The target was a nuclear transport factor 2 family protein from Streptomyces canus. The site on it combined helical surfaces, a strand phenylalanine and neighbouring loops, including the end of the chain, and offered both nonpolar patches and hydrogen-bonding groups.

Target sequence: MTAIQRTPTDTVRSLFAAIDDGNFVSEIDTLVAEDVYFHFGSTEPQSTKAALVGTMEALGGSIDGIRHDISALWEPEPGTVVVTCDVHYRRNDGRELTLPCCNVFRVRDGLVHDYRIYMDINPALAP

Starting sequence of the 85-residue minibinder: SEEEEEEEEGLSEEEKEELRRRRRARRKGAIEFLESLLRSNQRQLEQYESLGEYHGSEVTKAMIAYYRELVAVLEKLLEKAERQQ

Predicted complex (target, then binder):
Amino acid sequence: MTAIQRTPTDTVRSLFAAIDDGNFVSEIDTLVAEDVYFHFGSTEPQSTKAALVGTMEALGGSIDGIRHDISALWEPEPGTVVVTCDVHYRRNDGRELTLPCCNVFRVRDGLVHDYRIYMDINPALAP
Amino acid sequence: SEEEEEEEEGLSEEEKEELRRRRRARRKGAIEFLESLLRSNQRQLEQYESLGEYHGSEVTKAMIAYYRELVAVLEKLLEKAERQQ
């Protein structure tokens, strides 16, 4: 049974685990608010869980595997979680790479309401 | 699509419309993301192409090639996302 009243840091760890295990779409209703604000690097910010799923699917079209290796995680203010990590990608063409990433989350009632991803995704997409 | 038809099997008309609304929102999000990422990389390419006219080093040439290839990949991904039905 999954705990619904998770701490903010547990919510974030569960989100990364869901992404890494390939369960993001199936678990997203327990992790992310319907009206989530999200911002991926230098792209325009978007809202809604559906738009987030669409974004992740667009990226996943080139990626066979992903794993977040957290180097630091802390809660500087209640409900705000900051993560630094190395993201390991396995591409559909067999190449592997590791990219640094910083994420800032706002979590309320065990759900992510604000999801900011600071990384250069281009090397994972380059030919 | 065949997958969409299977997903809708046995659902009420209200449930089908909600599912279709979610699919449209997902596609819209994907397109907006890819367009924004494409614009960002096009700006980088333009900057390196401008630098190359002034300073044509091997590093500058490599960056131009890199961004040209990336723009081409993103254009293909965007075309795929826009090609619904």

All structures and outcomes described here were computed predictions, not experimental measurements.

In the starting model, the binder met the target with its second and third helices. On helix 2, binder Phe33 lay against target Phe40, Thr43, Thr55 and Leu59, with binder Ala30, Leu34 and Leu37 packed nearby. Binder Gly29, Ser36, Ser40 and Asn41 formed hydrogen bonds with target Gln46, Glu44, Ser42 and Asn122, respectively. Helix 3 covered the target's C-terminal residues. Each round made one or more replacements in the parent, meaning the best design up to that point.

## Round 1

Arg26Lys + Phe33Tyr + Leu37Tyr made the modelled interaction much weaker. All three positions lay on helix 2. In the parent, Arg26 rested on target Ala50 and Val53, Phe33 occupied its largely nonpolar patch, and Leu37 met target Thr43 and Ile121. The variant could not be placed reliably on the target. Burying tyrosine hydroxyls without partners may have been costly, but the effects of the replacements could not be separated, and none was kept.

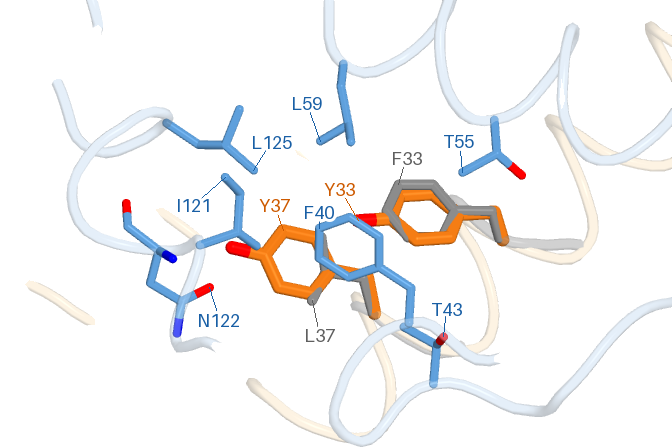
Phe33Tyr + Leu37Tyr overlaid on the parent's pose, with old side chains in gray, new ones in orange, and target residues including Phe40, Thr43, Leu59 and Ile121 in blue. Here and below, any dashes link polar atoms that lie close in one sampled model; the description keeps to bonds found in a majority of the models.

## Round 2

With Leu37Phe alone, the modelled interaction became far weaker. Leucine had fitted against target Thr43 and Ile121, whereas the phenylalanine variant had no dependable binding geometry. Both side chains are hydrophobic, so the likely difficulty was shape: a broad, rigid ring may have suited this space less well than a smaller, branched chain. Leu37 stayed.

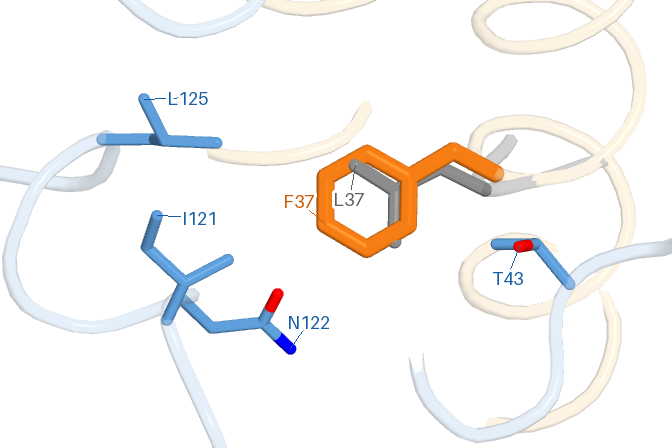
Leu37Phe beside target Thr43, Ile121, Asn122 and Leu125.

## Round 3

Gly29Trp + Ala30Asn + Leu37Val left the strength of the modelled interaction about the same. The binder, however, sat differently. In the parent, the Gly29 backbone hydrogen-bonded to target Gln46, Ala30 lay on target Gly54, and Leu37 touched target Thr43 and Ile121. Now Trp29 met target Pro100, Asn30 hydrogen-bonded to target Ser71 and Thr84 while leaning on Trp74, and Val37 contacted target Cys102 and Tyr118. The tie therefore did not show that the original site tolerated these replacements, and the parent was retained.

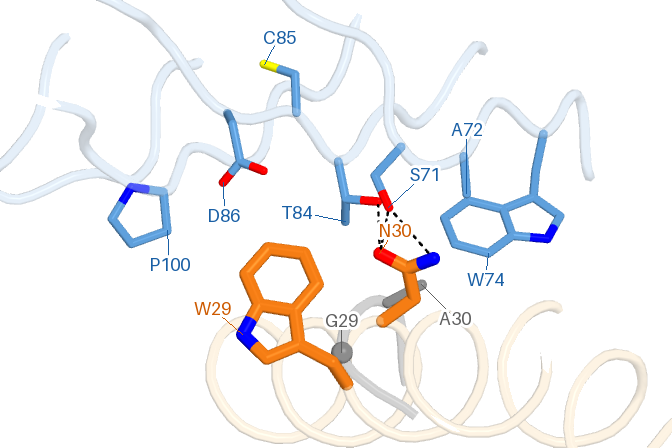
Gly29Trp + Ala30Asn, with the old binder overlaid on the new pose, near target Ser71, Trp74, Thr84 and Pro100.

## Round 4

A much weaker modelled interaction followed Phe33Arg + Leu34Trp. The parent's Phe33 ring had lain among target Phe40, Thr43, Thr55 and Leu59, and its Leu34 against target Ala58. No trustworthy arrangement emerged for the variant. Arginine would have brought a charge into largely nonpolar surroundings, and tryptophan would have needed more room than leucine. Either could have caused the loss, and both were discarded.

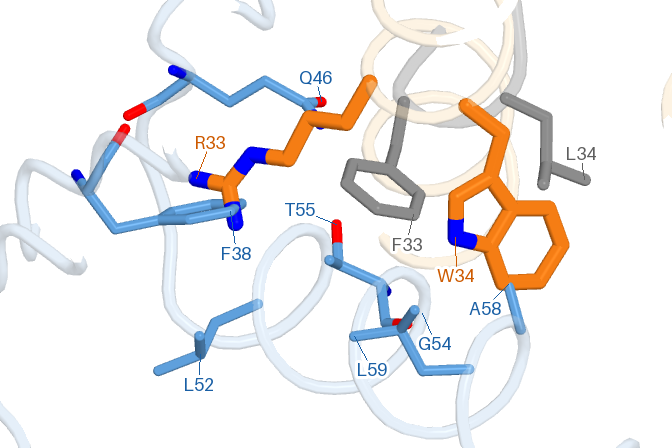
Phe33Arg + Leu34Trp superimposed on the parent's pose, with target residues including Thr55, Ala58 and Leu59.

## Round 5

Arg22Glu + Leu70Met strengthened the modelled interaction. On helix 2, Arg22 had only grazed target Ala50, and Glu22 made no lasting target contact. On helix 3, Leu70 had touched target Asn122 and Leu125, while the more flexible Met70 touched Asn122 and Ala126.

A salt bridge also appeared between the unchanged binder Arg26 and target Glu57. Position 22 lay one helical turn from Arg26, so reversing its charge may have helped orient that arginine, although this round alone could not apportion the gain. The variant became the parent.

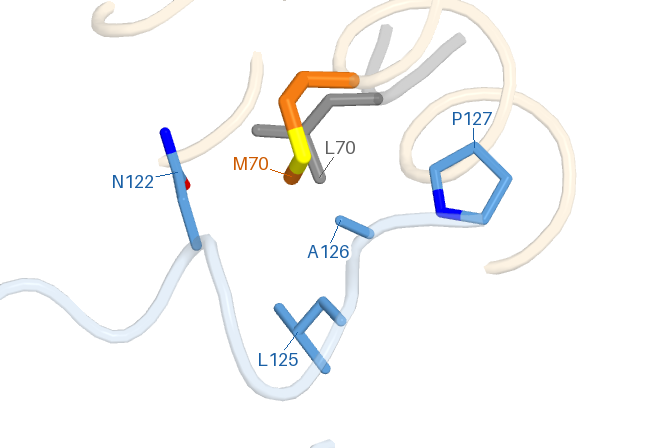
Leu70Met with target Asn122, Leu125, Ala126 and Pro127.

## Round 6

Leu37Phe, applied to the new parent, again weakened the modelled interaction greatly. Leucine's contacts with target Thr43 and Ile121 gave way to a complex too uncertain to interpret. The changes at binder positions 22 and 70 had apparently done nothing to accommodate the ring, and leucine was kept.

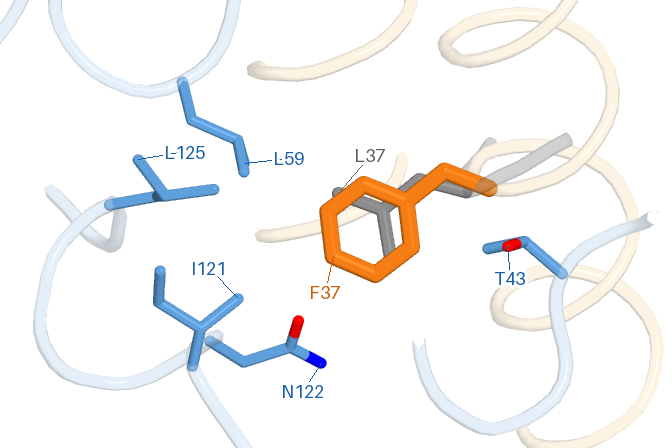
Leu37Phe among target Thr43, Leu59, Ile121, Asn122 and Leu125.

## Round 7

After Ala25Phe + Ala30Leu + Tyr66Glu, the modelled interaction was far weaker. In the parent, Ala25 brushed target Ala50, Tyr66 on helix 3 lightly touched target Asn122 and Pro123, and Ala30 sat directly on target Gly54. The variant found no convincing placement. Alanine opposite glycine lets two helices approach closely, so leucine might have wedged them apart, though the added ring or charge could also have contributed. The parent was unchanged.

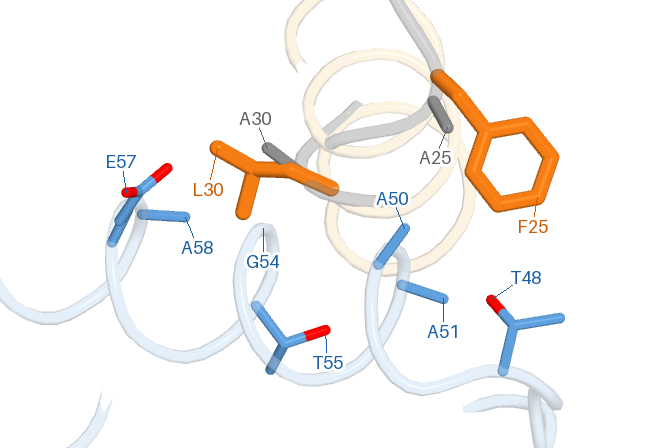
Ala25Phe + Ala30Leu overlaid on the parent's pose, near target Ala50, Ala51, Gly54 and Ala58.

## Round 8

Phe33Asn + Ser36Lys produced a much weaker modelled interaction. Beside the patch covered by binder Phe33, Ser36 had nestled against target Thr43 and Glu44 and hydrogen-bonded to the Glu44 backbone. The variant's position was unresolved. Small, polar asparagine probably could not replace the ring's packing, and lysine was unlikely to reproduce serine's short-reach hydrogen bond. Neither was tested alone or carried forward.

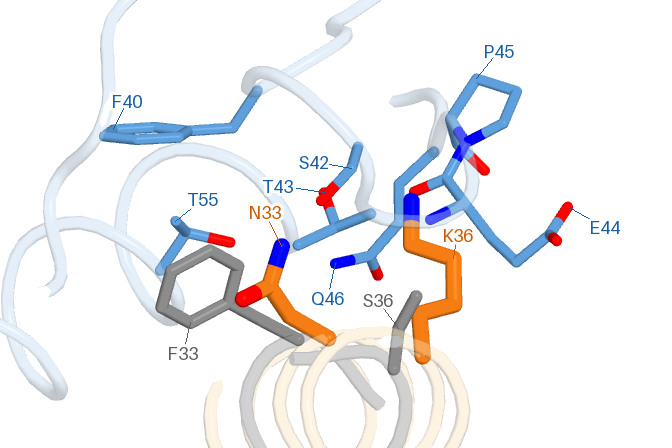
Phe33Asn + Ser36Lys placed on the parent's pose, with target Phe40, Thr43, Glu44 and Thr55.

## Round 9

With Ala30Val + Glu69Thr, the modelled interaction weakened sharply. Binder Ala30 had faced target Gly54, and Glu69 on helix 3 had lain along target Pro127, but the variant gave no reliable contacts for comparison. As in round 7, crowding at position 30 was a plausible cause. Valine and threonine are also both beta-branched and less favorable in helices, so the second replacement could not be excused. Both were dropped.

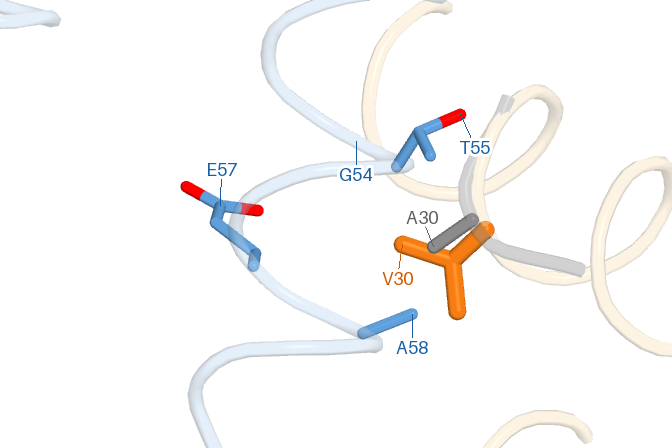
Ala30Val opposite target Gly54, Thr55, Glu57 and Ala58.

## Round 10

The single replacement Arg26Asp made the modelled interaction far weaker. Arginine had done two jobs, packing against target Ala50 and Val53 and pairing its positive charge with target Glu57. With aspartate, no well-defined complex was predicted. Its short side chain presumably gave up the packing while bringing a negative charge near the target's glutamate. Arg26 remained.

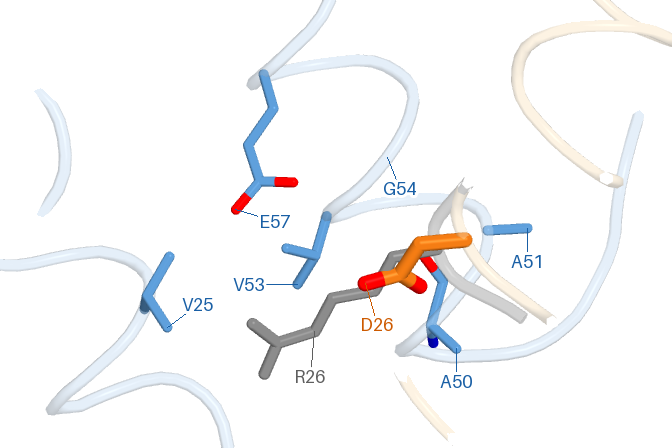
Arg26Asp superimposed on the parent's pose, near target Ala50, Val53 and Glu57.

## Round 11

Glu6Ala left the modelled interaction essentially unchanged. This position lay on helix 1, where neither side chain made persistent contact with the target, which probably explained the indifference. The replacement was not adopted.

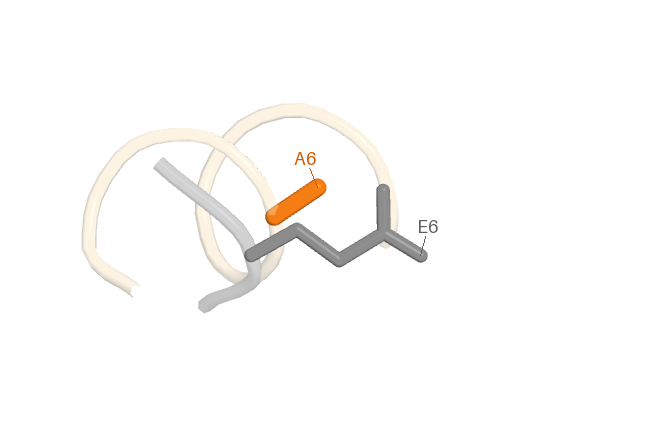
Glu6Ala on the binder, with no target residue near enough to be drawn.

## Round 12

Leu77Met gave a stronger modelled interaction. On helix 3, leucine had only skimmed target Ser62, whereas methionine settled against target Leu125. Its longer, unbranched side chain probably reached a hydrophobic surface that binder position 70 had stopped covering in round 5. Met77 was carried into the new parent.

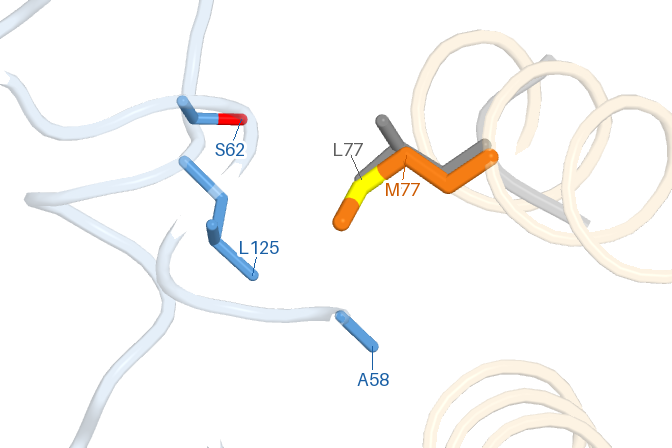
Leu77Met with target Ala58, Ser62 and Leu125.

## Round 13

The reversion Glu22Arg weakened the modelled interaction. In this parent, Glu22 made only glancing contact with target Ala50, and the restored arginine had no stable target partner. However, the salt bridge from binder Arg26 to target Glu57 disappeared. This round isolated one replacement from round 5 and supported the inference that Glu22 helped indirectly, by positioning its neighbour on the helix. Glu22 was retained.

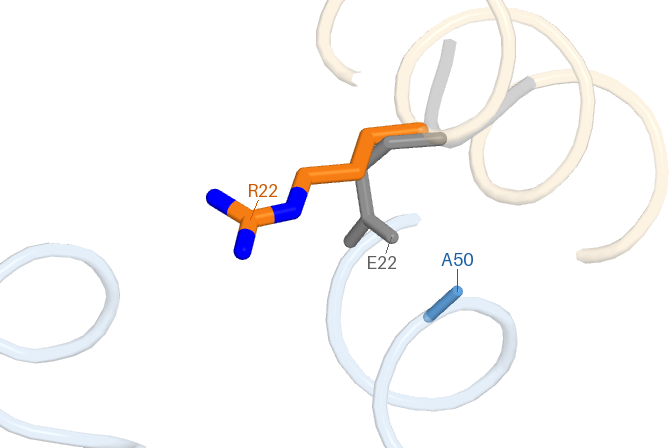
Glu22Arg near target Ala50.

## Round 14

With Leu11Tyr + Glu32Ala + Glu82Lys, the modelled interaction grew stronger. Binder positions 11, in a loop, and 82, on helix 3, had no sustained target contact before or after. Position 32, on helix 2, remained in marginal contact with target Gln46. The contacts did not explain the gain, and no single replacement could be credited. All three passed into the parent.

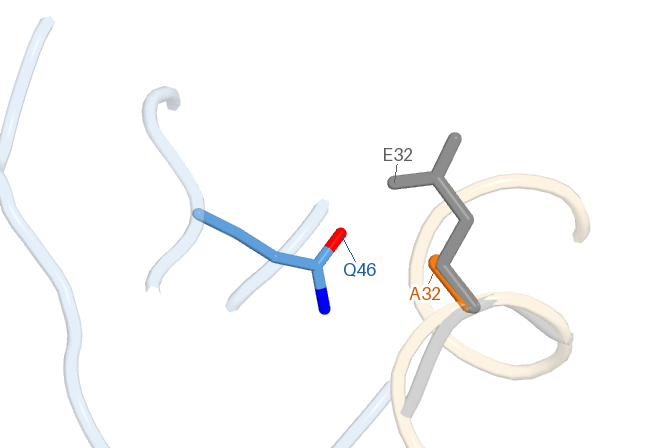
Glu32Ala beside target Gln46.

## Round 15

Leu37Phe + Glu75Gln + Lys76Gly resulted in a weaker modelled interaction. This time the ring was accommodated, keeping leucine's contacts with target Thr43 and Ile121 and adding Leu125. Binder Arg39 also gained a salt bridge to target Glu44, but binder Met77 lost its hold on target Leu125.

The ring may have competed with Met77 for that surface. Binder positions 75 and 76 had no regular target contact in either design, although glycine could have destabilized helix 3. New contacts thus did not guarantee a net gain, and the parent stood.

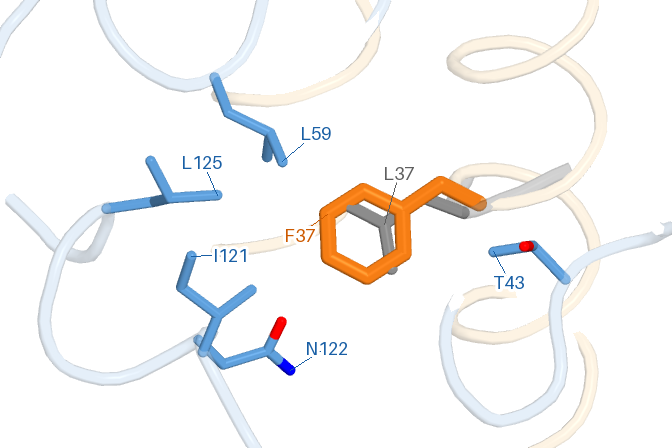
Leu37Phe with target Thr43, Leu59, Ile121, Asn122 and Leu125.

## Round 16

Glu69Asp made no appreciable difference to the modelled interaction. Both acidic side chains rested on target Pro127, suggesting that this helix 3 contact did not require glutamate's extra length. The parent kept Glu69.

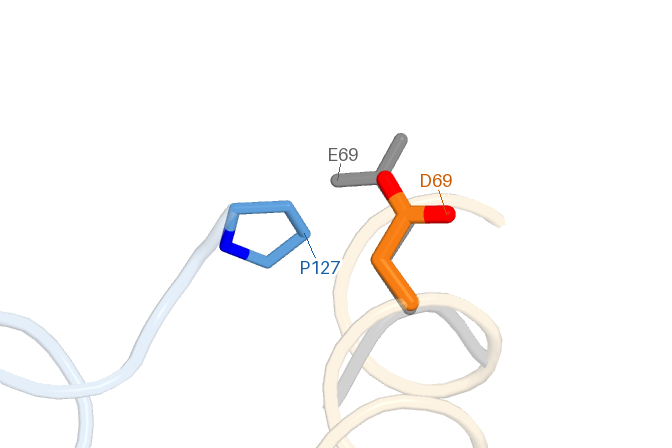
Glu69Asp next to target Pro127.

## The resulting design

The best design came from round 14, and its modelled interaction was far stronger than that of the start. It carried Leu11Tyr + Arg22Glu + Glu32Ala + Leu70Met + Leu77Met + Glu82Lys, and its interface was predicted with confidence.

Final sequence: SEEEEEEEEGYSEEEKEELRRERRARRKGAIAFLESLLRSNQRQLEQYESLGEYHGSEVTKAMIAYYREMVAVLEKMLEKAKRQQ

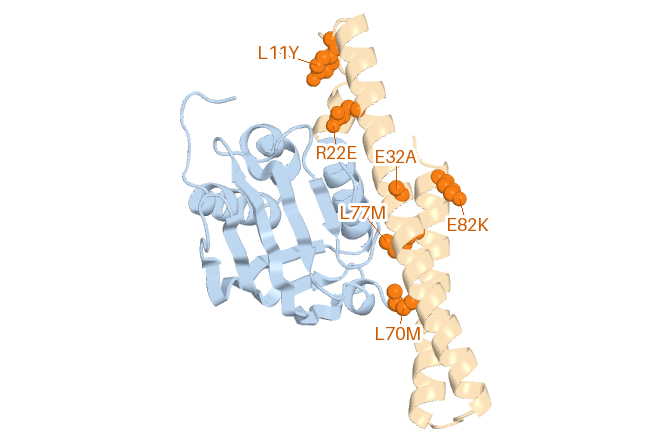
The whole final complex, with the target in pale blue, the binder in pale orange, and side chains that differ from the start as orange spheres.

The predictions favored preserving the binder's original helix 2 face: arginine at 26 to reach target Glu57, a small alanine at 30 opposite target Gly54, phenylalanine at 33 on the nonpolar patch, and leucines at 34 and 37. Binder Gly29, Ser36, Ser40 and Asn41 supplied the surrounding hydrogen bonds. The individually supported gains were glutamate at 22, apparently assisting Arg26, and methionine at 77, reaching target Leu125. Binder Met70, Val73 and either acidic residue at 69 completed the cover over the target's C terminus.

The predictions disfavored aspartate at binder position 26, arginine at 22 and an aromatic ring at 37. On the less direct evidence of combined replacements, they also argued against enlarging residue 30 at this site or exchanging Phe33 for a more polar or charged side chain.